# A nanobody against an SCP2 domain-containing protein

## The starting interface

The starting design is a nanobody (VHH) that sits against a largely helical surface of an SCP2 domain-containing protein from an Acidimicrobiia bacterium. Nothing here has been tested at the bench: structures and binding effects alike are model predictions.

Target: MVRFLSPEWVAAATDALQSAGVTTDGGPPLVIQQVVEHPDGIRSTYRIRLDADGAEALGGFSGDATVVYRQSYEVASGIAGGELDAHVEFLMGRVVVSGDTKALVGHRAALERLSTALTGLREITDF

Starting design: EVQLVESGGGLVQPGGSLRLSCAASGRDIDEYNFGWFRQAPGKGRELVASIYSNGVTKYYPDSVEGRFTISRDNAKRMVYLQMNSLRAEDTAVYYCAAWLGVDSFIGQAYWGQGTQVTVSS

The two are predicted to dock like this:
Amino acid sequence: MVRFLSPEWVAAATDALQSAGVTTDGGPPLVIQQVVEHPDGIRSTYRIRLDADGAEALGGFSGDATVVYRQSYEVASGIAGGELDAHVEFLMGRVVVSGDTKALVGHRAALERLSTALTGLREITDF
Amino acid sequence: EVQLVESGGGLVQPGGSLRLSCAASGRDIDEYNFGWFRQAPGKGRELVASIYSNGVTKYYPDSVEGRFTISRDNAKRMVYLQMNSLRAEDTAVYYCAAWLGVDSFIGQAYWGQGTQVTVSS
């Protein structure tokens, strides 16, 4: 078991993305930044990069991400664990997105594979 | 840049049916996901139904599954919510929403003004 958002979890996410062969399928690169705010005000940050050659998860914040998602730990863990619906949380304002969100539309197939690979982490993740 | 206008709300007796419509205008409407939300007095807004841009992937919470059906007609730029077997607890303002995104990677969202549904004897 690895703790959600730990360096070990980020490494496991990279392994999952690479084992599934996630790429942009020749499309332009994407950097998807996640910012998770804990109740005490501390932030956990990680980002996922995709390009034509592959995908990886990296700890930390990048100022040049394509899109940035911001949410509380409770919301992030609920979505990652499958207990909360990301669409609902976003539409209700509990997940805030910024950046070039239209870029996501052109990467539908890649994002579906990315989501599937990351869903597999639930079995090994301690929330 | 996307505008949504709901219609079809009204007063109906328990056990009755209503069909809500959402007229969507803007560019590339067929690329959007759509959903219906509702808000009863004194309660938070909740998801009632959603349909993805592929036109076949749908979701319903347990409270309405089997009674409500979402559909879309991209040629007419319309989204519908068929509500059957209505109950008093379905009384709410119903909102149409449109958003871009794939799974948990959600983009910009747009909301309509809402249409009132009242289920009363």

Numbering runs sequentially along each chain, without an antibody scheme.

CDR3 supplies most of the contact. Its F105 lies among target I32, L111, L114 and S115, while its I106 rests on target H87 and F90 and makes a backbone hydrogen bond to target Y69. Binder F37, W99 and W111 gather around target L91.

Each new design is compared with the reference, the best so far. Mutations always belong to the binder.

## The CDR3 loop and its neighbors

Problem: What do F105→V and I106→L do to the starting design?

Solution: Predicted affinity is far lower, and the model cannot place the binder reliably. Valine probably fills too little of the hydrophobic space that binder F105 occupies, though leucine may share the blame.

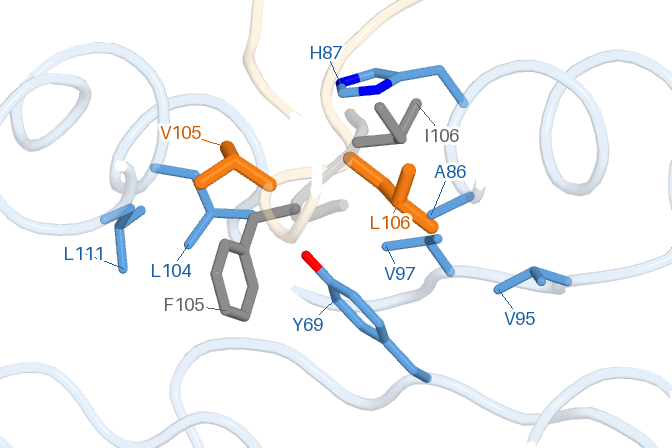
F105→V and I106→L near target Y69, H87 and L111, with old side chains gray, new ones orange and target residues blue. Dashes in these pictures mark polar contacts in a single prediction; the discussion ignores those that don't recur across predictions.

Problem: How does a design with G101→R and I106→P fare?

Solution: It comes out far ahead in the prediction and becomes the reference. Proline keeps the backbone bond to target Y69 and the contacts with H87 and F90, and now also nestles against Y69 and A86. Its ring may stiffen the loop in a useful shape. Arginine only grazes target H87, but cannot be denied a role.

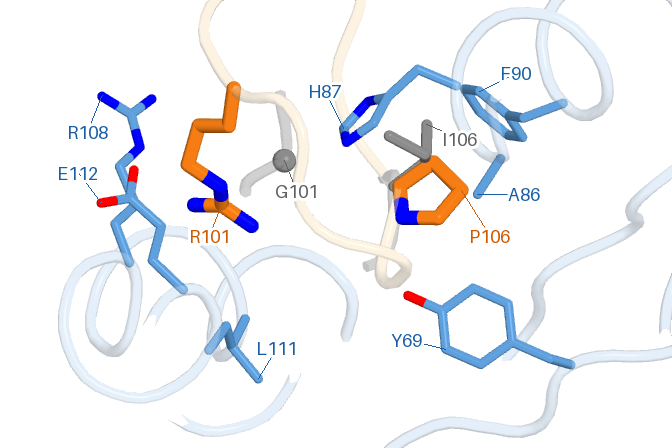
I106→P and G101→R with target Y69, A86, H87, F90 and R108.

Problem: What follows from Y52→S with V102→L?

Solution: Predicted affinity is about level, so the reference stays. Where valine has no stable contact in the reference, leucine reaches target L104, V105 and R108 and bonds through its backbone to H87. Serine gives up the CDR2 tyrosine's hydrogen bond to target D85, so gain and loss may cancel.

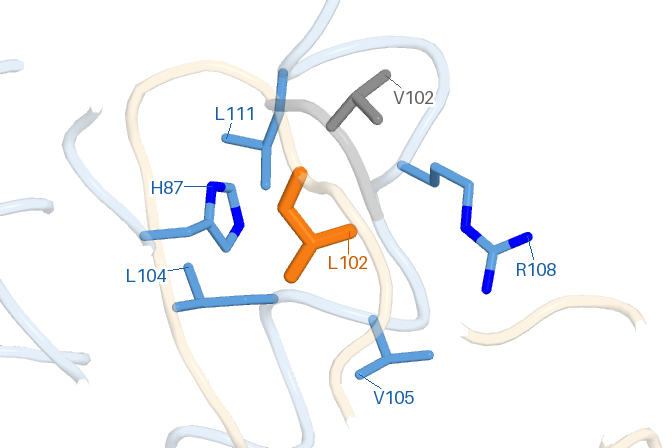
V102→L near target H87, L104, V105 and R108, with the old binder overlaid on the new pose.

Problem: Does the loop accept L100→G and D103→F?

Solution: The pair is computed to be highly unfavorable. Phenylalanine leans on target R108 but loses aspartate's hydrogen bonds to H87, and neighboring backbone bonds to target S115 and Y69 vanish. Glycine removes only a glancing contact, though it may loosen the loop.

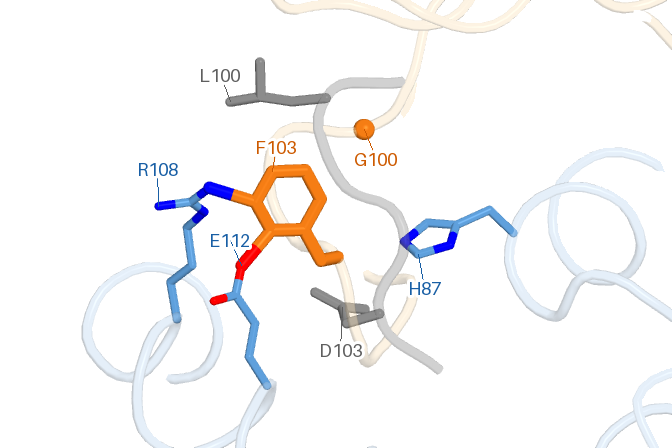
D103→F and L100→G near target H87, R108 and E112, with the old binder overlaid on the new pose.

Problem: What if V102→L comes with Q108→I?

Solution: Predicted affinity is higher, and both mutations enter the reference. Leucine again meets target H87, L104 and R108. Isoleucine settles against target T101, K102 and V105, where glutamine only brushed the surface, plausibly covering their nonpolar parts. In CDR1, binder E31 gains a salt bridge to target R108.

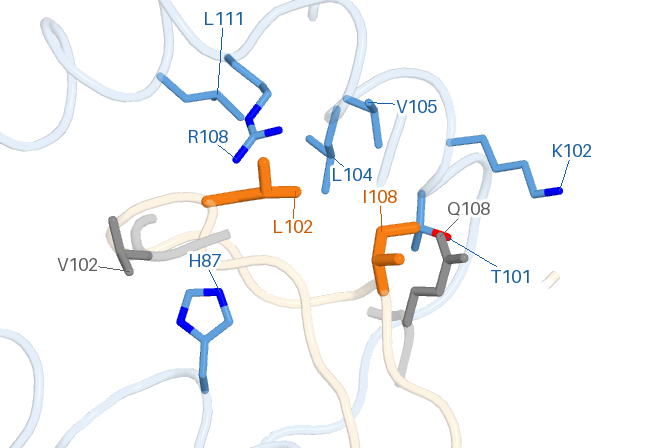
V102→L and Q108→I near target T101, K102, L104, V105 and R108, with the old binder overlaid on the new pose.

Problem: What is the effect of L102→K and A109→I?

Solution: This design is much less likely to bind, by the model, which finds no dependable placement. Lysine would bring a positive charge beside target L104 and R108, and isoleucine could crowd target F90, which the alanine touches. Either might be responsible.

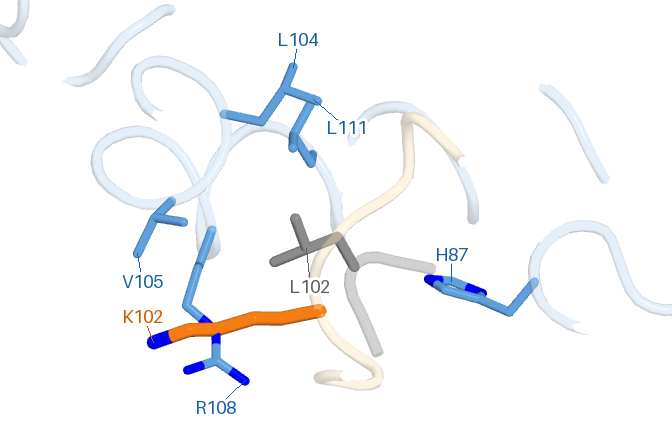
L102→K near target H87, L104 and R108, with the variant overlaid on the earlier design's pose.

Problem: How do S104→I and I108→L compare with the reference?

Solution: They fall far behind in the prediction. The new isoleucine touches target I79, but the serine's backbone bond to target S115 is gone. Leucine barely reaches the target, losing the close fit against T101, K102 and V105, which suggests that shape matters as well as hydrophobicity.

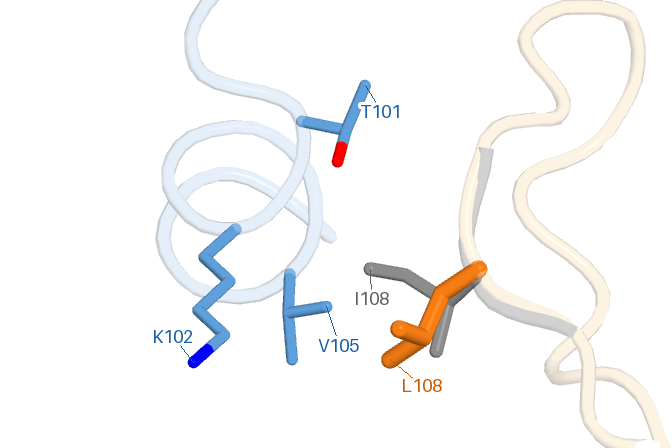
I108→L beside target T101, K102 and V105.

Problem: What happens when R101→G and P106→I restore two starting residues?

Solution: Predicted affinity drops sharply. Isoleucine touches the same target residues as proline, and glycine even adds a backbone bond to target H87, so these contacts do not explain the result. Binder L102 slips off target L104 and R108, perhaps reflecting a less well-shaped loop.

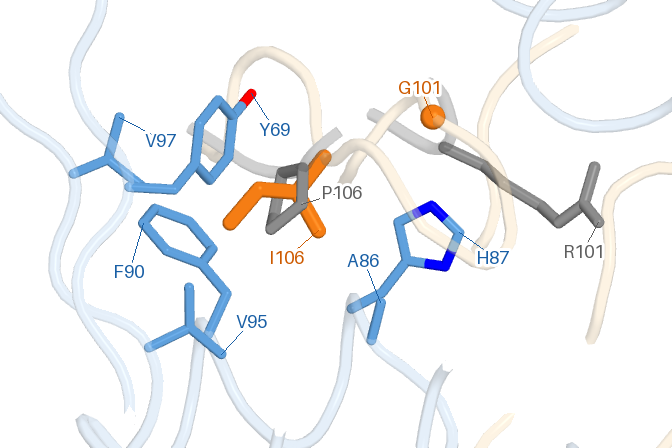
P106→I and R101→G with target Y69, A86, H87 and F90.

## The aromatic site and the surrounding helices

Problem: What do E31→D and F105→P change?

Solution: The design is computed to be far less favorable. The shorter aspartate misses the salt bridge to target R108. Proline touches target L104 and L111 but loses phenylalanine's contacts with I32, Y69 and L114. The backbone bond to Y69 also goes, and proline has no amide hydrogen to offer.

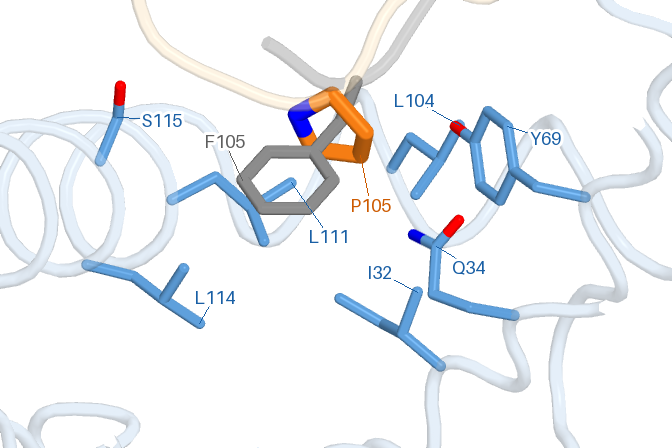
F105→P among target I32, Y69, L104, L111 and L114.

Problem: Can R101→K and F105→H stand in for the present residues?

Solution: The model makes binding much less likely. Histidine retains target I32, Y69 and L111 but loses L114 and the backbone bond to Y69; a smaller, polar ring probably suits this oily site poorly. Lysine, like arginine, hardly touches the target, while binder D103 ends up near the like charge of target E112.

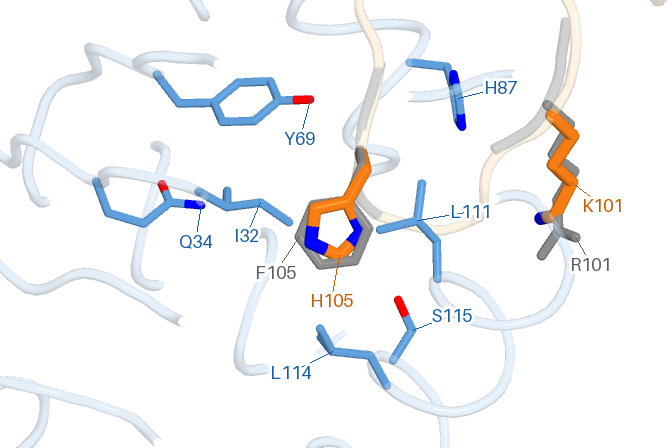
F105→H and R101→K with target I32, Y69, H87, L111 and L114.

Problem: Where do D103→Q and I108→S leave the design?

Solution: It comes out behind in the prediction. Glutamine keeps most of aspartate's contacts but drops the hydrogen bond to the backbone of target E112. Small, polar serine gives up isoleucine's packing against target T101, K102 and V105, a plausible cost.

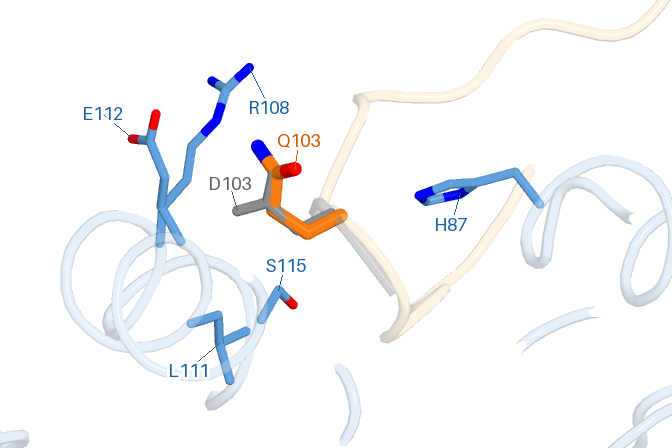
D103→Q near target H87, E112 and S115.

Problem: What comes of L100→S with G107→E?

Solution: Predicted affinity is much lower, with no trustworthy pose. In the reference, binder L100 bonds through its backbone to target H87, and the glycine skims target F90 and T101. Glutamate may force bulk and charge into that space, though serine's part is unresolved.

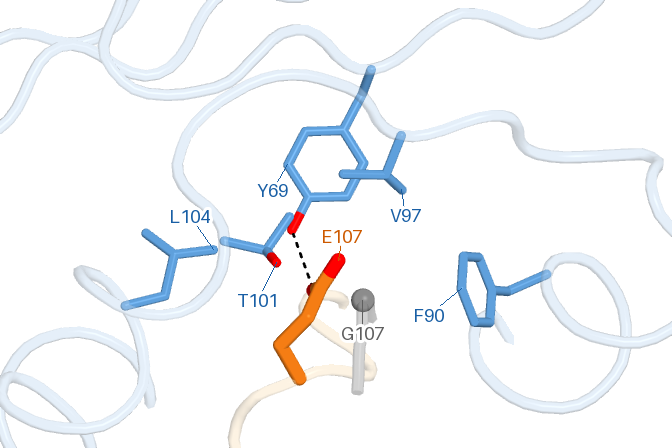
G107→E near target Y69, F90, V97 and T101.

Problem: How does the model judge P106→G and G107→F?

Solution: It finds them strongly unfavorable. Phenylalanine takes over proline's site on target Y69, A86, H87 and F90, and extends to V95 and V97. Glycine's backbone bonds to target H87 instead of Y69, and binder S104 loses its bond to target S115. Filling the site apparently cannot make up for a rearranged loop.

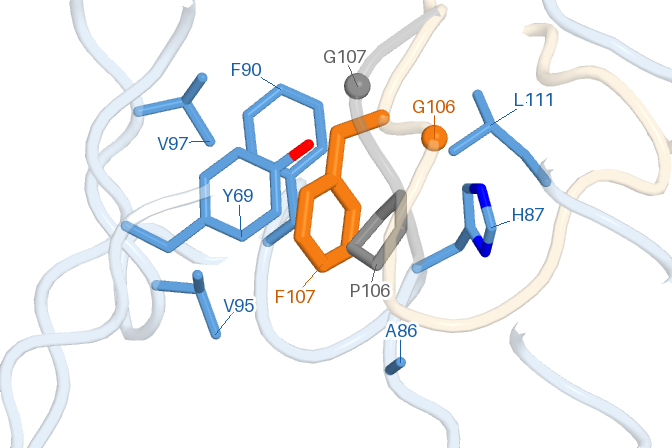
P106→G and G107→F with target Y69, A86, H87, F90 and V97, with the old binder overlaid on the new pose.

Problem: What about F105→L and A109→M?

Solution: This design lands far behind in the prediction, and its pose is uncertain. Leucine may not match phenylalanine's broad ring between target I32, Y69, L111 and L114, while methionine may be too long beside target F90.

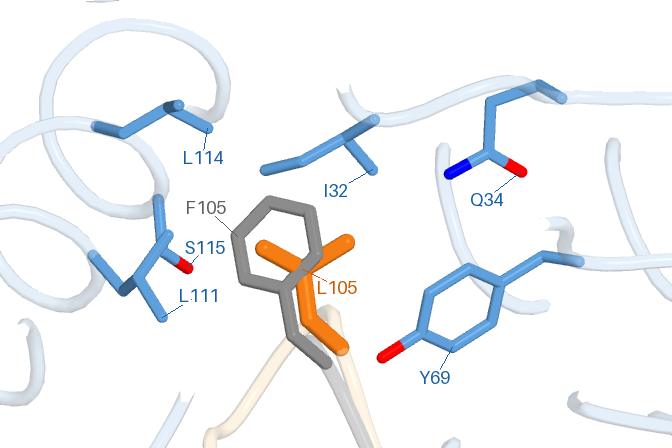
F105→L among target I32, Y69, L111 and L114.

Problem: What results from P106→I and G107→Y?

Solution: Binding is far less likely, by the model. Tyrosine occupies proline's former site, and isoleucine moves over to target L104, R108 and L111. Binder L102 loses target H87 and L104, and binder E31 loses its salt bridge. Again, the loop seems to shift at a cost.

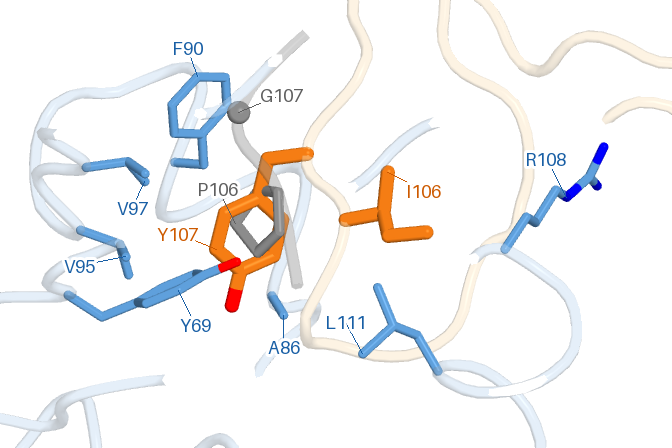
P106→I and G107→Y with target Y69, F90, V97, R108 and L111.

Problem: How do L100→W and F105→I perform?

Solution: Predicted affinity falls a long way. Tryptophan rests on target R108, without leucine's backbone bond to H87, and R108 pairs with binder D103 instead of E31. Isoleucine misses target I32 and L114, consistent with this site preferring phenylalanine.

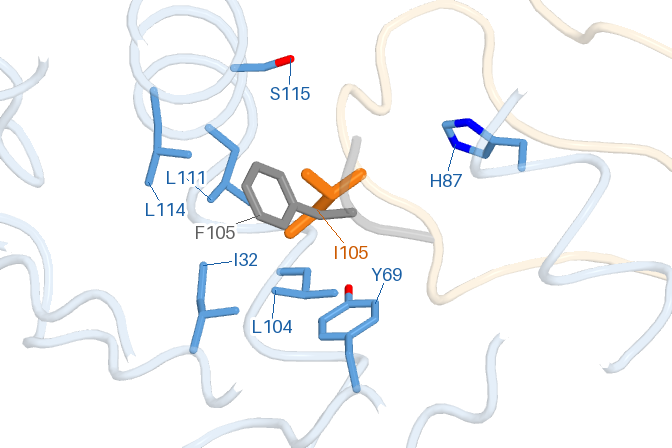
F105→I among target I32, Y69, L104, L111 and L114.

Problem: What is the outcome of N54→D with D103→G?

Solution: The pair is computed to be favorable and joins the reference. Position 54 in CDR2 has no lasting target contact before or after. Glycine makes backbone bonds to target H87 and E112, and binder R101 gains a salt bridge to E112. Removing a negative charge near that glutamate may help, but neutral glutamine and phenylalanine appear in designs that fall behind, so small size may matter too. Neither mutation is tested alone.

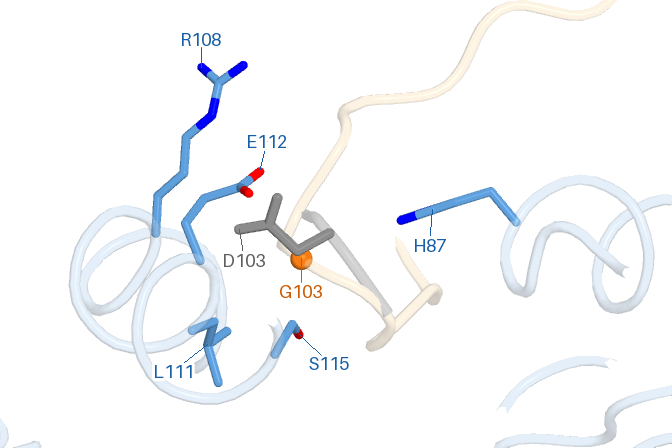
D103→G near target H87, R108, E112 and S115.

## The whole interface

The best design carries N54→D, G101→R, V102→L, D103→G, I106→P and Q108→I. It comes out far ahead of the start in the prediction, with a confidently modelled interface.

Final design: EVQLVESGGGLVQPGGSLRLSCAASGRDIDEYNFGWFRQAPGKGRELVASIYSDGVTKYYPDSVEGRFTISRDNAKRMVYLQMNSLRAEDTAVYYCAAWLRLGSFPGIAYWGQGTQVTVSS

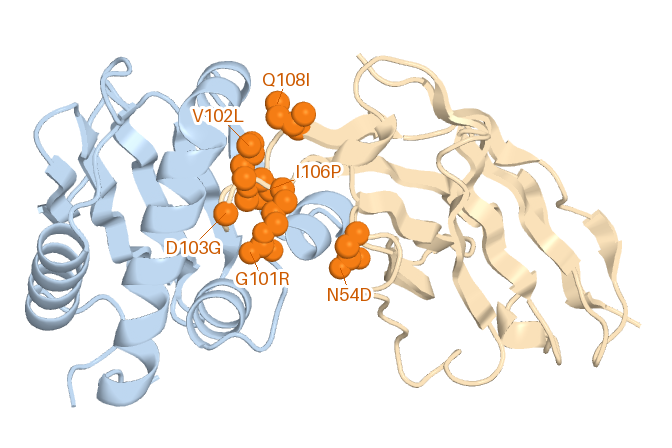
The final complex, with the target pale blue, the binder pale orange and side chains that differ from the start as orange spheres.

Because mutations come in pairs, preferences at single positions are inferences. The predictions favor a CDR3 with phenylalanine at 105, among target I32, Y69, L111 and L114, followed by proline at 106 against target Y69, A86, H87 and F90. Binder L102 and I108 supply fitted hydrophobic side chains along the target helix from T101 to R108, while binder F37, W99 and W111 cover target L91.

Around that core, the predictions favor complementary charges, with binder E31 facing target R108 and binder R101 facing target E112. They also favor glycine at binder 103 and intact backbone bonds to target Y69, H87 and S115. They argue against smaller or polar replacements for binder F105, bulk at 107 or 109, positive charge at 102, and mutations that add contacts while displacing the loop.